Q: The target is a Gyd domain protein from Halococcus.

Its sequence is: MQTWLSLVEADGAEFQDLQELASLWGDINLEVEELDAEMIDTYALLGRFDFLLVFEAPDRDTVFELSLAAERHGLDMTTMEGVPIEHFGHLIDE

The starting minibinder is: SEKNKRLEVQFFAMFLIPFLRRRGVSKEELIKVGEYIDRIAKEDLDKAIKVAQEMLEEVFRSQ

The predicted pose of the binder on its target:
Amino acid sequence: MQTWLSLVEADGAEFQDLQELASLWGDINLEVEELDAEMIDTYALLGRFDFLLVFEAPDRDTVFELSLAAERHGLDMTTMEGVPIEHFGHLIDE
Amino acid sequence: SEKNKRLEVQFFAMFLIPFLRRRGVSKEELIKVGEYIDRIAKEDLDKAIKVAQEMLEEVFRSQ
């Protein structure tokens, strides 16, 4: 399992009613269960981006599938792998 | 499941933030909305989901 971080922009013009959000929830919920992914943390961002999502996923293909599901519904996801900073701590101590 | 219901509350509530912010709702008011939904979720997750969804419907009606 790898840690992934996604900056999300939710374009309000792409969402016209609650049913579109409910459809996204259904797709994301299904994809997360099928793809062995787990949401770790979610932050609302009060700036250029709307959300920061922190999740675990086994590989890039899983992340790509989740991104496709979100982008079909009008979310723009910029996703990157996160490596915990403590993984670099052992190099410093040596 | 209760974990899934908590995620559902978070999902619908999180979309309130950018949509309300774009309508000019202040940071203080956004925090109050979040606290309101969180207070309900501590007692009744199904009700919290419904409240968040109803708020979203109102946002969409006023677009």

A: All structures and binding changes here are computed predictions, not laboratory measurements.

Q: Which direction does binding move with Q53R, in the binder's third helix?

A: Downward, by prediction. Q53 rests against target L18, whereas the arginine design cannot be placed reliably on the target. A long, charged side chain may be a poor neighbour for that leucine.

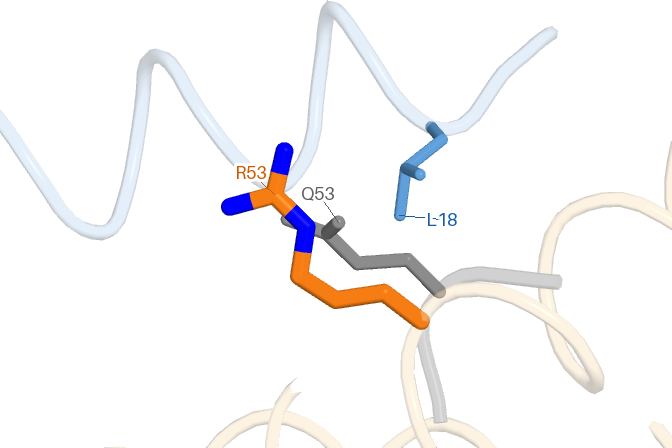
Q53R beside target L18, with the old side chain in gray, the new one in orange and the target in blue. Dashes in these pictures mark polar contacts in a single prediction; the description keeps to bonds found in a majority of the models.

Q: What is the expected outcome of F19M, in the first helix?

A: Probably unchanged binding, so F19 stays. Its ring lies against target G12 and F15, while methionine finds no lasting partner. Binder F15 and R22 also lose their contacts with target A10. These losses appear to cost little.

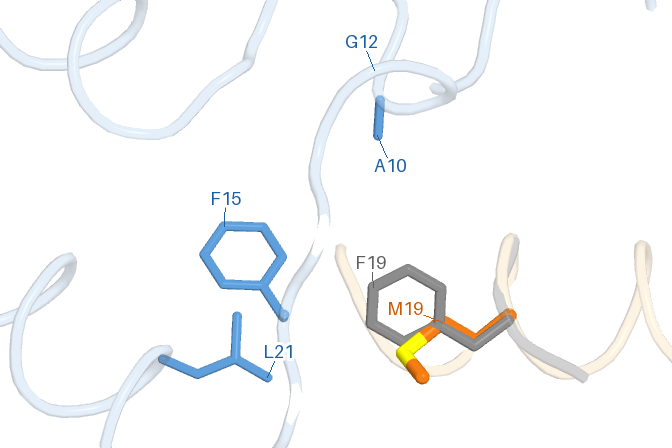
F19M with target A10, G12, F15 and L21.

Q: Does F12V, also in the first helix, make the binder stick better?

A: No, predicted binding is much worse. Binder F12 covers L18, L21 and A22 on a target helix, and with valine no dependable arrangement emerges. The small, branched side chain probably cannot cover that hydrophobic patch.

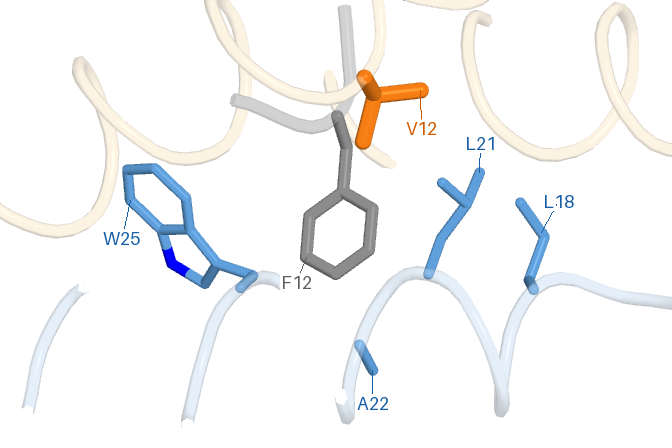
F12V with target L18, L21, A22 and W25.

Q: What happens to binding in the R21P design?

A: It likely falls sharply. Late in the first helix, R21 hydrogen-bonds to the backbone of target loop residues L46 and G47 and leans on L46. With proline, the binder's placement is uncertain. Proline cannot donate those bonds and may also distort the helix.

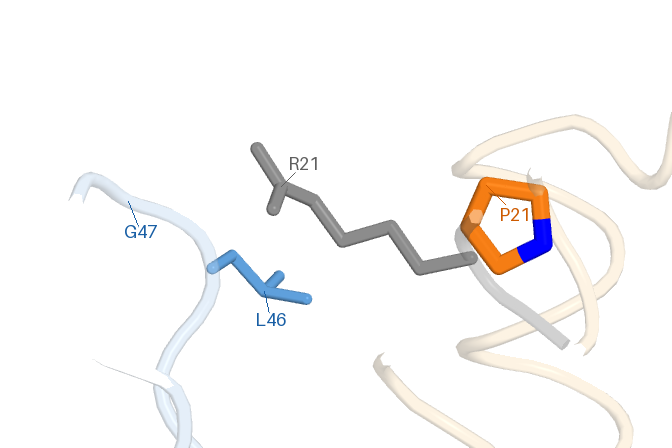
R21P beside target L46 and G47.

Q: Which way does binding move with L56V, in the third helix?

A: Steeply downward, in the prediction. L56 meets target L18 and L21, and the valine design has no convincing bound position. Valine is still hydrophobic, so its shorter reach or weaker preference for helices may be responsible.

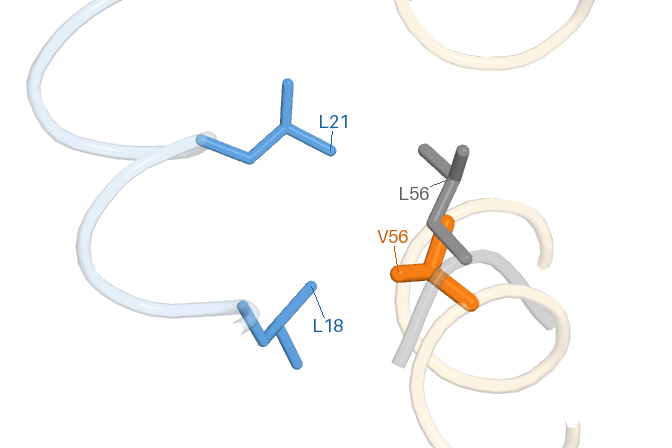
L56V beside target L18 and L21.

Q: What outcome is expected from E57L, next door?

A: Probably diminished binding. Leucine touches target L18 just as glutamate does, but binder F60 loses contact with target F15. The extra hydrophobicity brings no new partner and may shift the nearby packing.

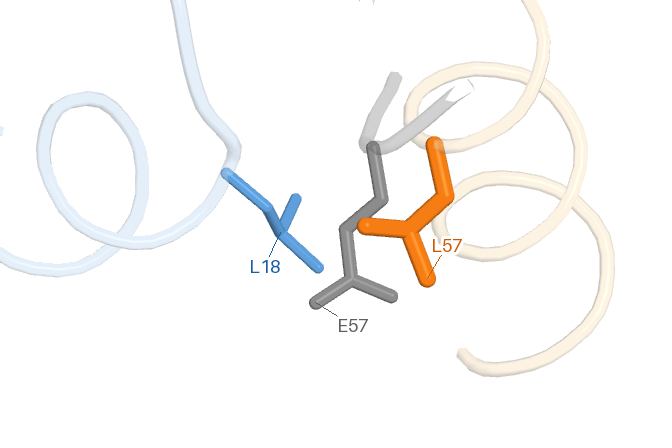
E57L beside target L18.

Q: Does Q63F, at the binder's tail, improve binding?

A: No, it is predicted to weaken it. Q63 only grazes target G12, F15 and Q16, and phenylalanine settles against nothing. Binder F15 loses target A10, R21 loses its bond to target G47, and F60 loses target F15. The ring seems to disturb the interface without adding to it.

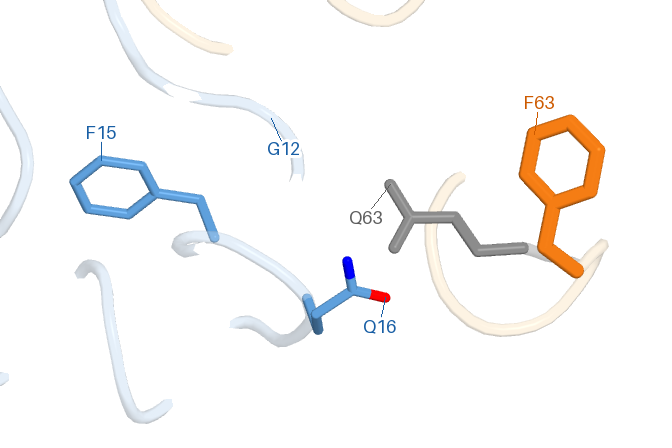
Q63F with target G12, F15 and Q16.

Q: What happens to binding with M14A, midway along the first helix?

A: It likely goes up, making this the best design so far. Methionine contacts target T42 and F51; alanine keeps only F51. Binder P18 loses target F51, but L7 gains target M39 and Q10 hydrogen-bonds to target D41. Less bulk may let the helix settle against the target's strand. M14A carries forward.

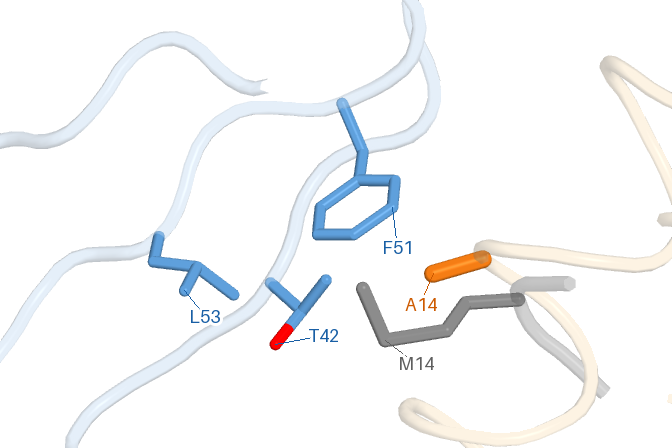
M14A with target T42, F51 and L53.

Q: In which direction does adding E57P take binding?

A: Far downward, as modelled. E57 lies against target L18, while the proline design yields no trustworthy complex. Proline removes a backbone hydrogen-bond donor and plausibly disrupts the third helix, which also presents L56 and F60.

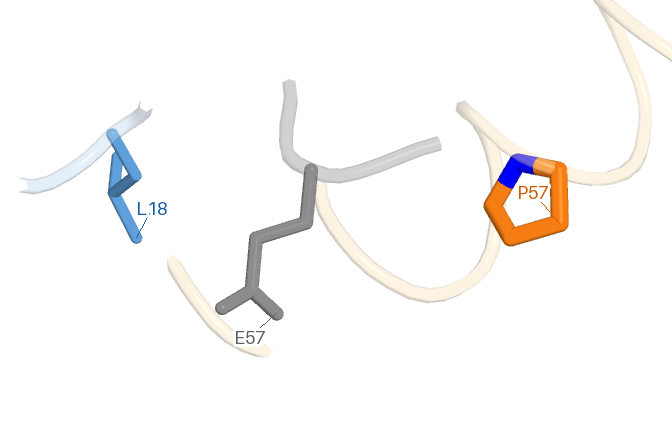
E57P laid onto the earlier design's pose, beside target L18.

Q: What is the expected outcome of F12Y?

A: Probably improved binding, and it joins M14A in the best design so far. Tyrosine keeps target L18 and L21 but no longer contacts A22. The ring presumably preserves the coverage that valine cannot offer, though the contacts do not explain the gain.

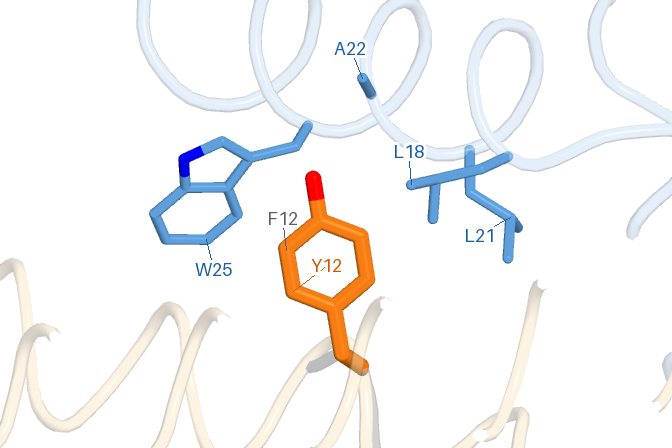
F12Y with target L18, L21, A22 and W25.

Q: Does E8M, in the first helix, tighten binding?

A: No, computed binding is weaker. In the best design so far, E8 both lies against target W25 and hydrogen-bonds to it. Methionine keeps only the packing, and binder Y12 loses target L21. A hydrogen-bond acceptor seems useful beside this tryptophan.

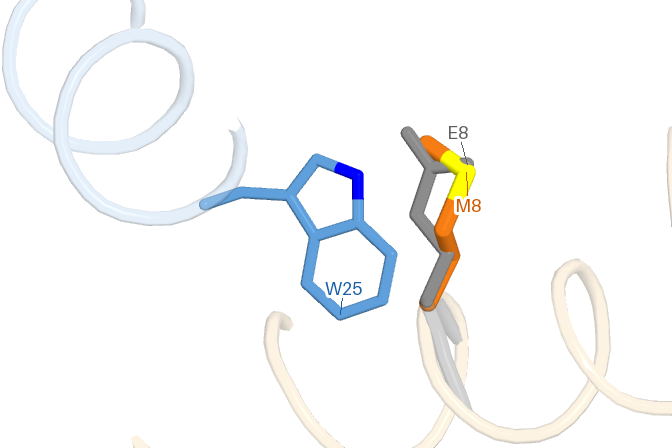
E8M beside target W25.

Q: What happens with F15Y, in the binder's first helix?

A: Binding likely drops a great deal. Binder F15 nestles among target A10, F15, L21, L24, F51 and L75, of which tyrosine retains only F15 and L21. Binder F19 also loses target F15. New contacts from binder R6, Q10 and L30 to target D41, T42 and L46, respectively, do not compensate. This hydrophobic pocket probably accommodates a hydroxyl poorly.

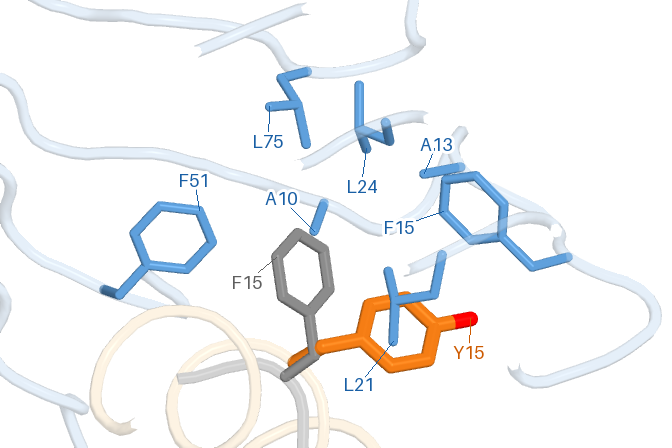
Binder F15Y among target A10, F15, L21, L24, F51 and L75.

Q: Which direction does binding move with N4H, early in the first helix?

A: Nowhere; the prediction stays about flat, and N4 is kept. Asparagine just brushes target W25 and N29 in the best design so far. Histidine rests against W25, but that contact apparently adds little.

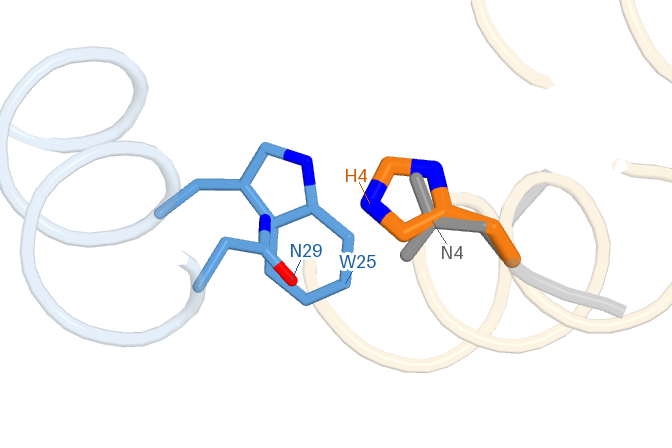
N4H beside target W25 and N29.

Q: What should be expected of Q53E?

A: Probably weaker binding. Glutamate contacts target L18 as glutamine does, so the contacts leave this unexplained. Since arginine also fares worse, a neutral side chain may suit this spot better than either charge.

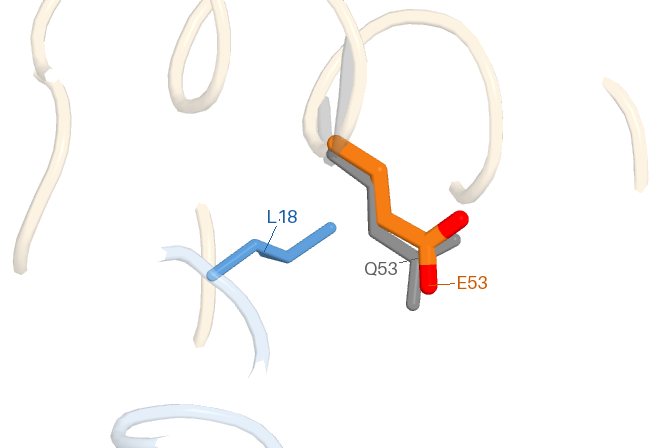
Q53E beside target L18.

Q: Does P18R, in the first helix, help the binder stick?

A: Yes, predicted binding improves. P18 touches only target D50. Arginine forms salt bridges with target D11 and D50, hydrogen-bonds to the A10 backbone, and lies along A10, D50 and F51. Binder K3 and R6 gain bonds to the backbone of target M39 and I40, respectively, and R6 pairs with target D41, although binder F15 loses target A10 and L75. Positive charge likely suits these acidic loops, and removing proline may steady the helix. P18R joins M14A and F12Y in the best design so far.

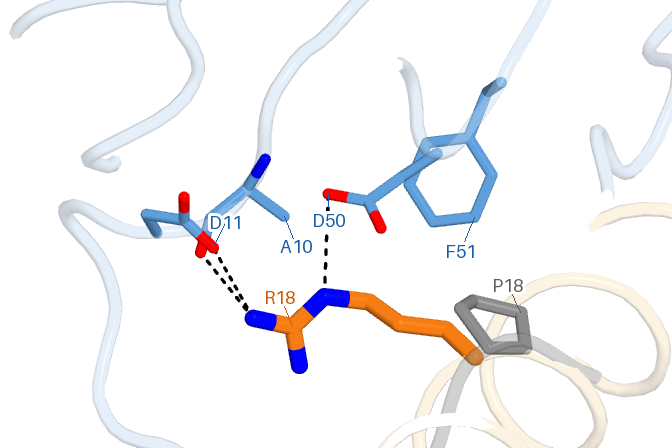
P18R with target A10, D11, D50 and F51.

Q: What happens to binding with F60W, in the third helix?

A: It likely goes down. Both rings contact target F15, Q16, D17, L18 and L21, and tryptophan adds a hydrogen bond to the target's F15 backbone. However, binder R6 loses its bond to target I40, Q10 its packing against target T42, and Y12 its contact with target L18. The larger ring may nudge the whole binder aside.

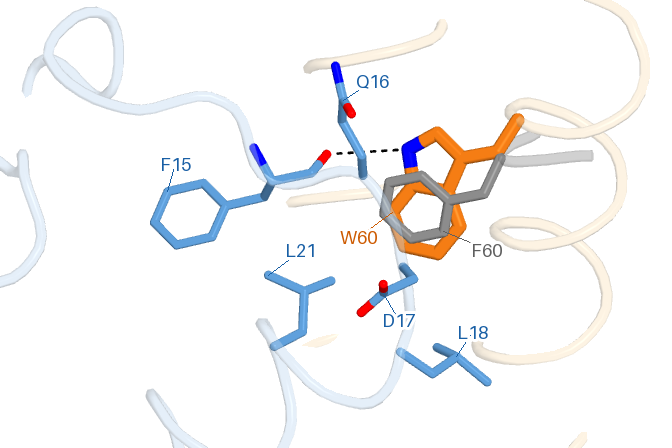
F60W with target F15, Q16, D17, L18 and L21.

Q: Which way does R21K move binding?

A: It is predicted to stay about level, so R21 remains. Arginine lies on target L46 and G47 and bonds to the G47 backbone. Lysine keeps L46, bonds to the backbone of target L45, G47 and F49, and pairs with D50. Meanwhile binder R18 loses its salt bridge to target D11, and K27 its bond to target L46. The gains and losses seem to cancel.

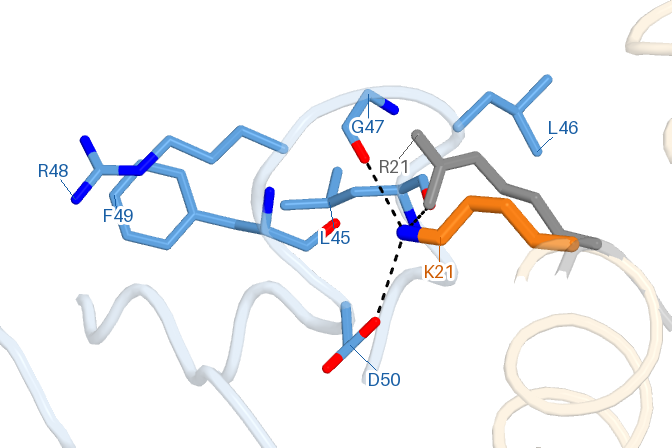
R21K with target L45, L46, G47, F49 and D50.

Q: What is the expected outcome of A14V?

A: Probably little change, and A14 stays. Alanine touches only target F51, while valine also reaches T42, Y43 and A44. In the binder's second helix, K27 loses its bond to target L46 and L30 no longer touches that residue, which may offset the added packing.

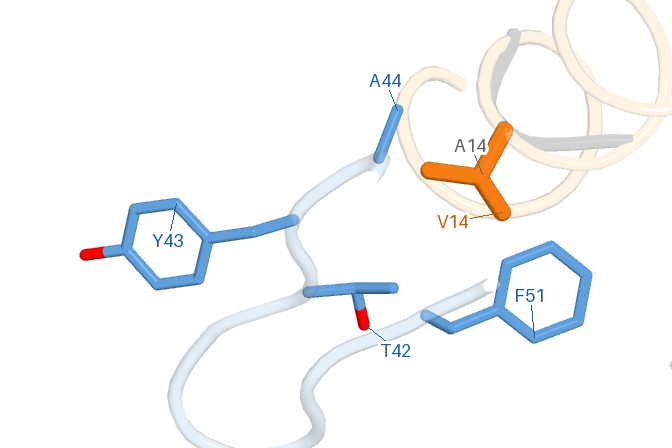
A14V with target T42, Y43, A44 and F51.

Q: Does Y12D make the binder hold on better?

A: No, modelled binding is worse. Tyrosine covers target L18 and L21, whereas aspartate makes no persistent contact. Binder Q10 also stops packing against target T42, and F11 against target I28. A short, charged side chain probably matches those leucines poorly.

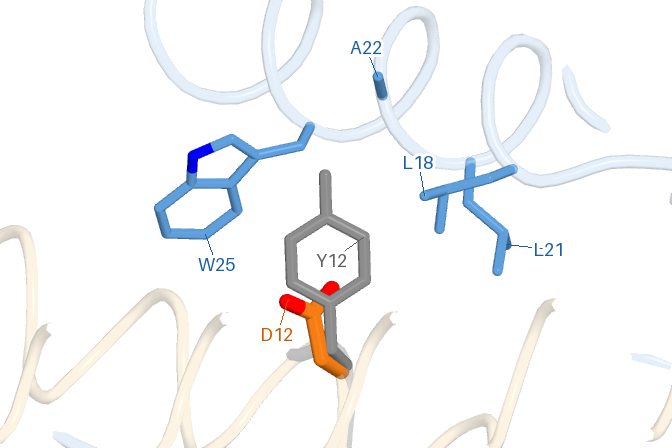
Y12D with target L18, L21, A22 and W25.

Q: Which design is best overall?

A: The one carrying F12Y, M14A and P18R. It is predicted to bind far better than the starting design, with a confidently modelled interface.

Its sequence is: SEKNKRLEVQFYAAFLIRFLRRRGVSKEELIKVGEYIDRIAKEDLDKAIKVAQEMLEEVFRSQ

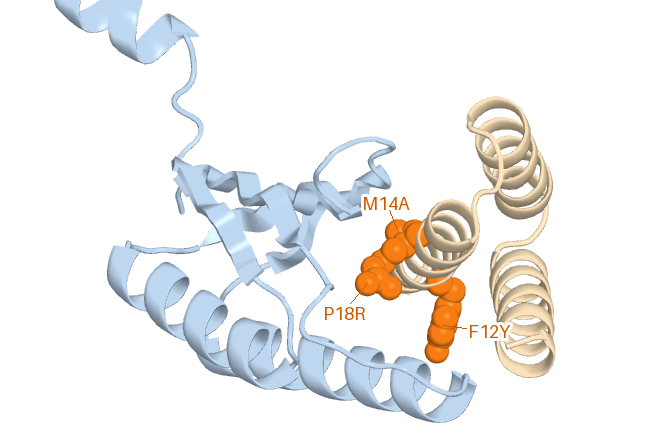
The final complex, with the target in pale blue, the binder in pale orange and the side chains from F12Y, M14A and P18R as orange spheres.

Q: What does this target want from a binder?

A: The predictions favor a hydrophobic face against the target helix bearing L18, L21, L24 and W25. The binder supplies it through L7, F11, Y12 and F15 in its first helix, and L56 and F60 in its third. Position 12 does best with an aromatic ring, especially tyrosine. Phenylalanine is preferred over tyrosine at 15 and over tryptophan at 60, and leucine over valine at 56. At 14, near target F51, compact alanine does better than methionine, and valine does about as well as alanine.

Around that core, they favor matched polar groups: arginine at 18 for target D11 and D50, arginine or lysine at 21 for the loop backbone around target G47, and glutamate at 8 beside target W25. Binder K3, R6 and Q10 bond along the target strand from E38 to T42, though no substitution tests them, or L7 and F11, directly.

The predictions argue against proline at binder positions 18, 21 and 57, valine or aspartate at 12, and either charge at 53. They also discourage hydrophobic substitutions that find no new partner, as at 8, 57 and 63, and added bulk that gains a local contact at the expense of the rest of the interface.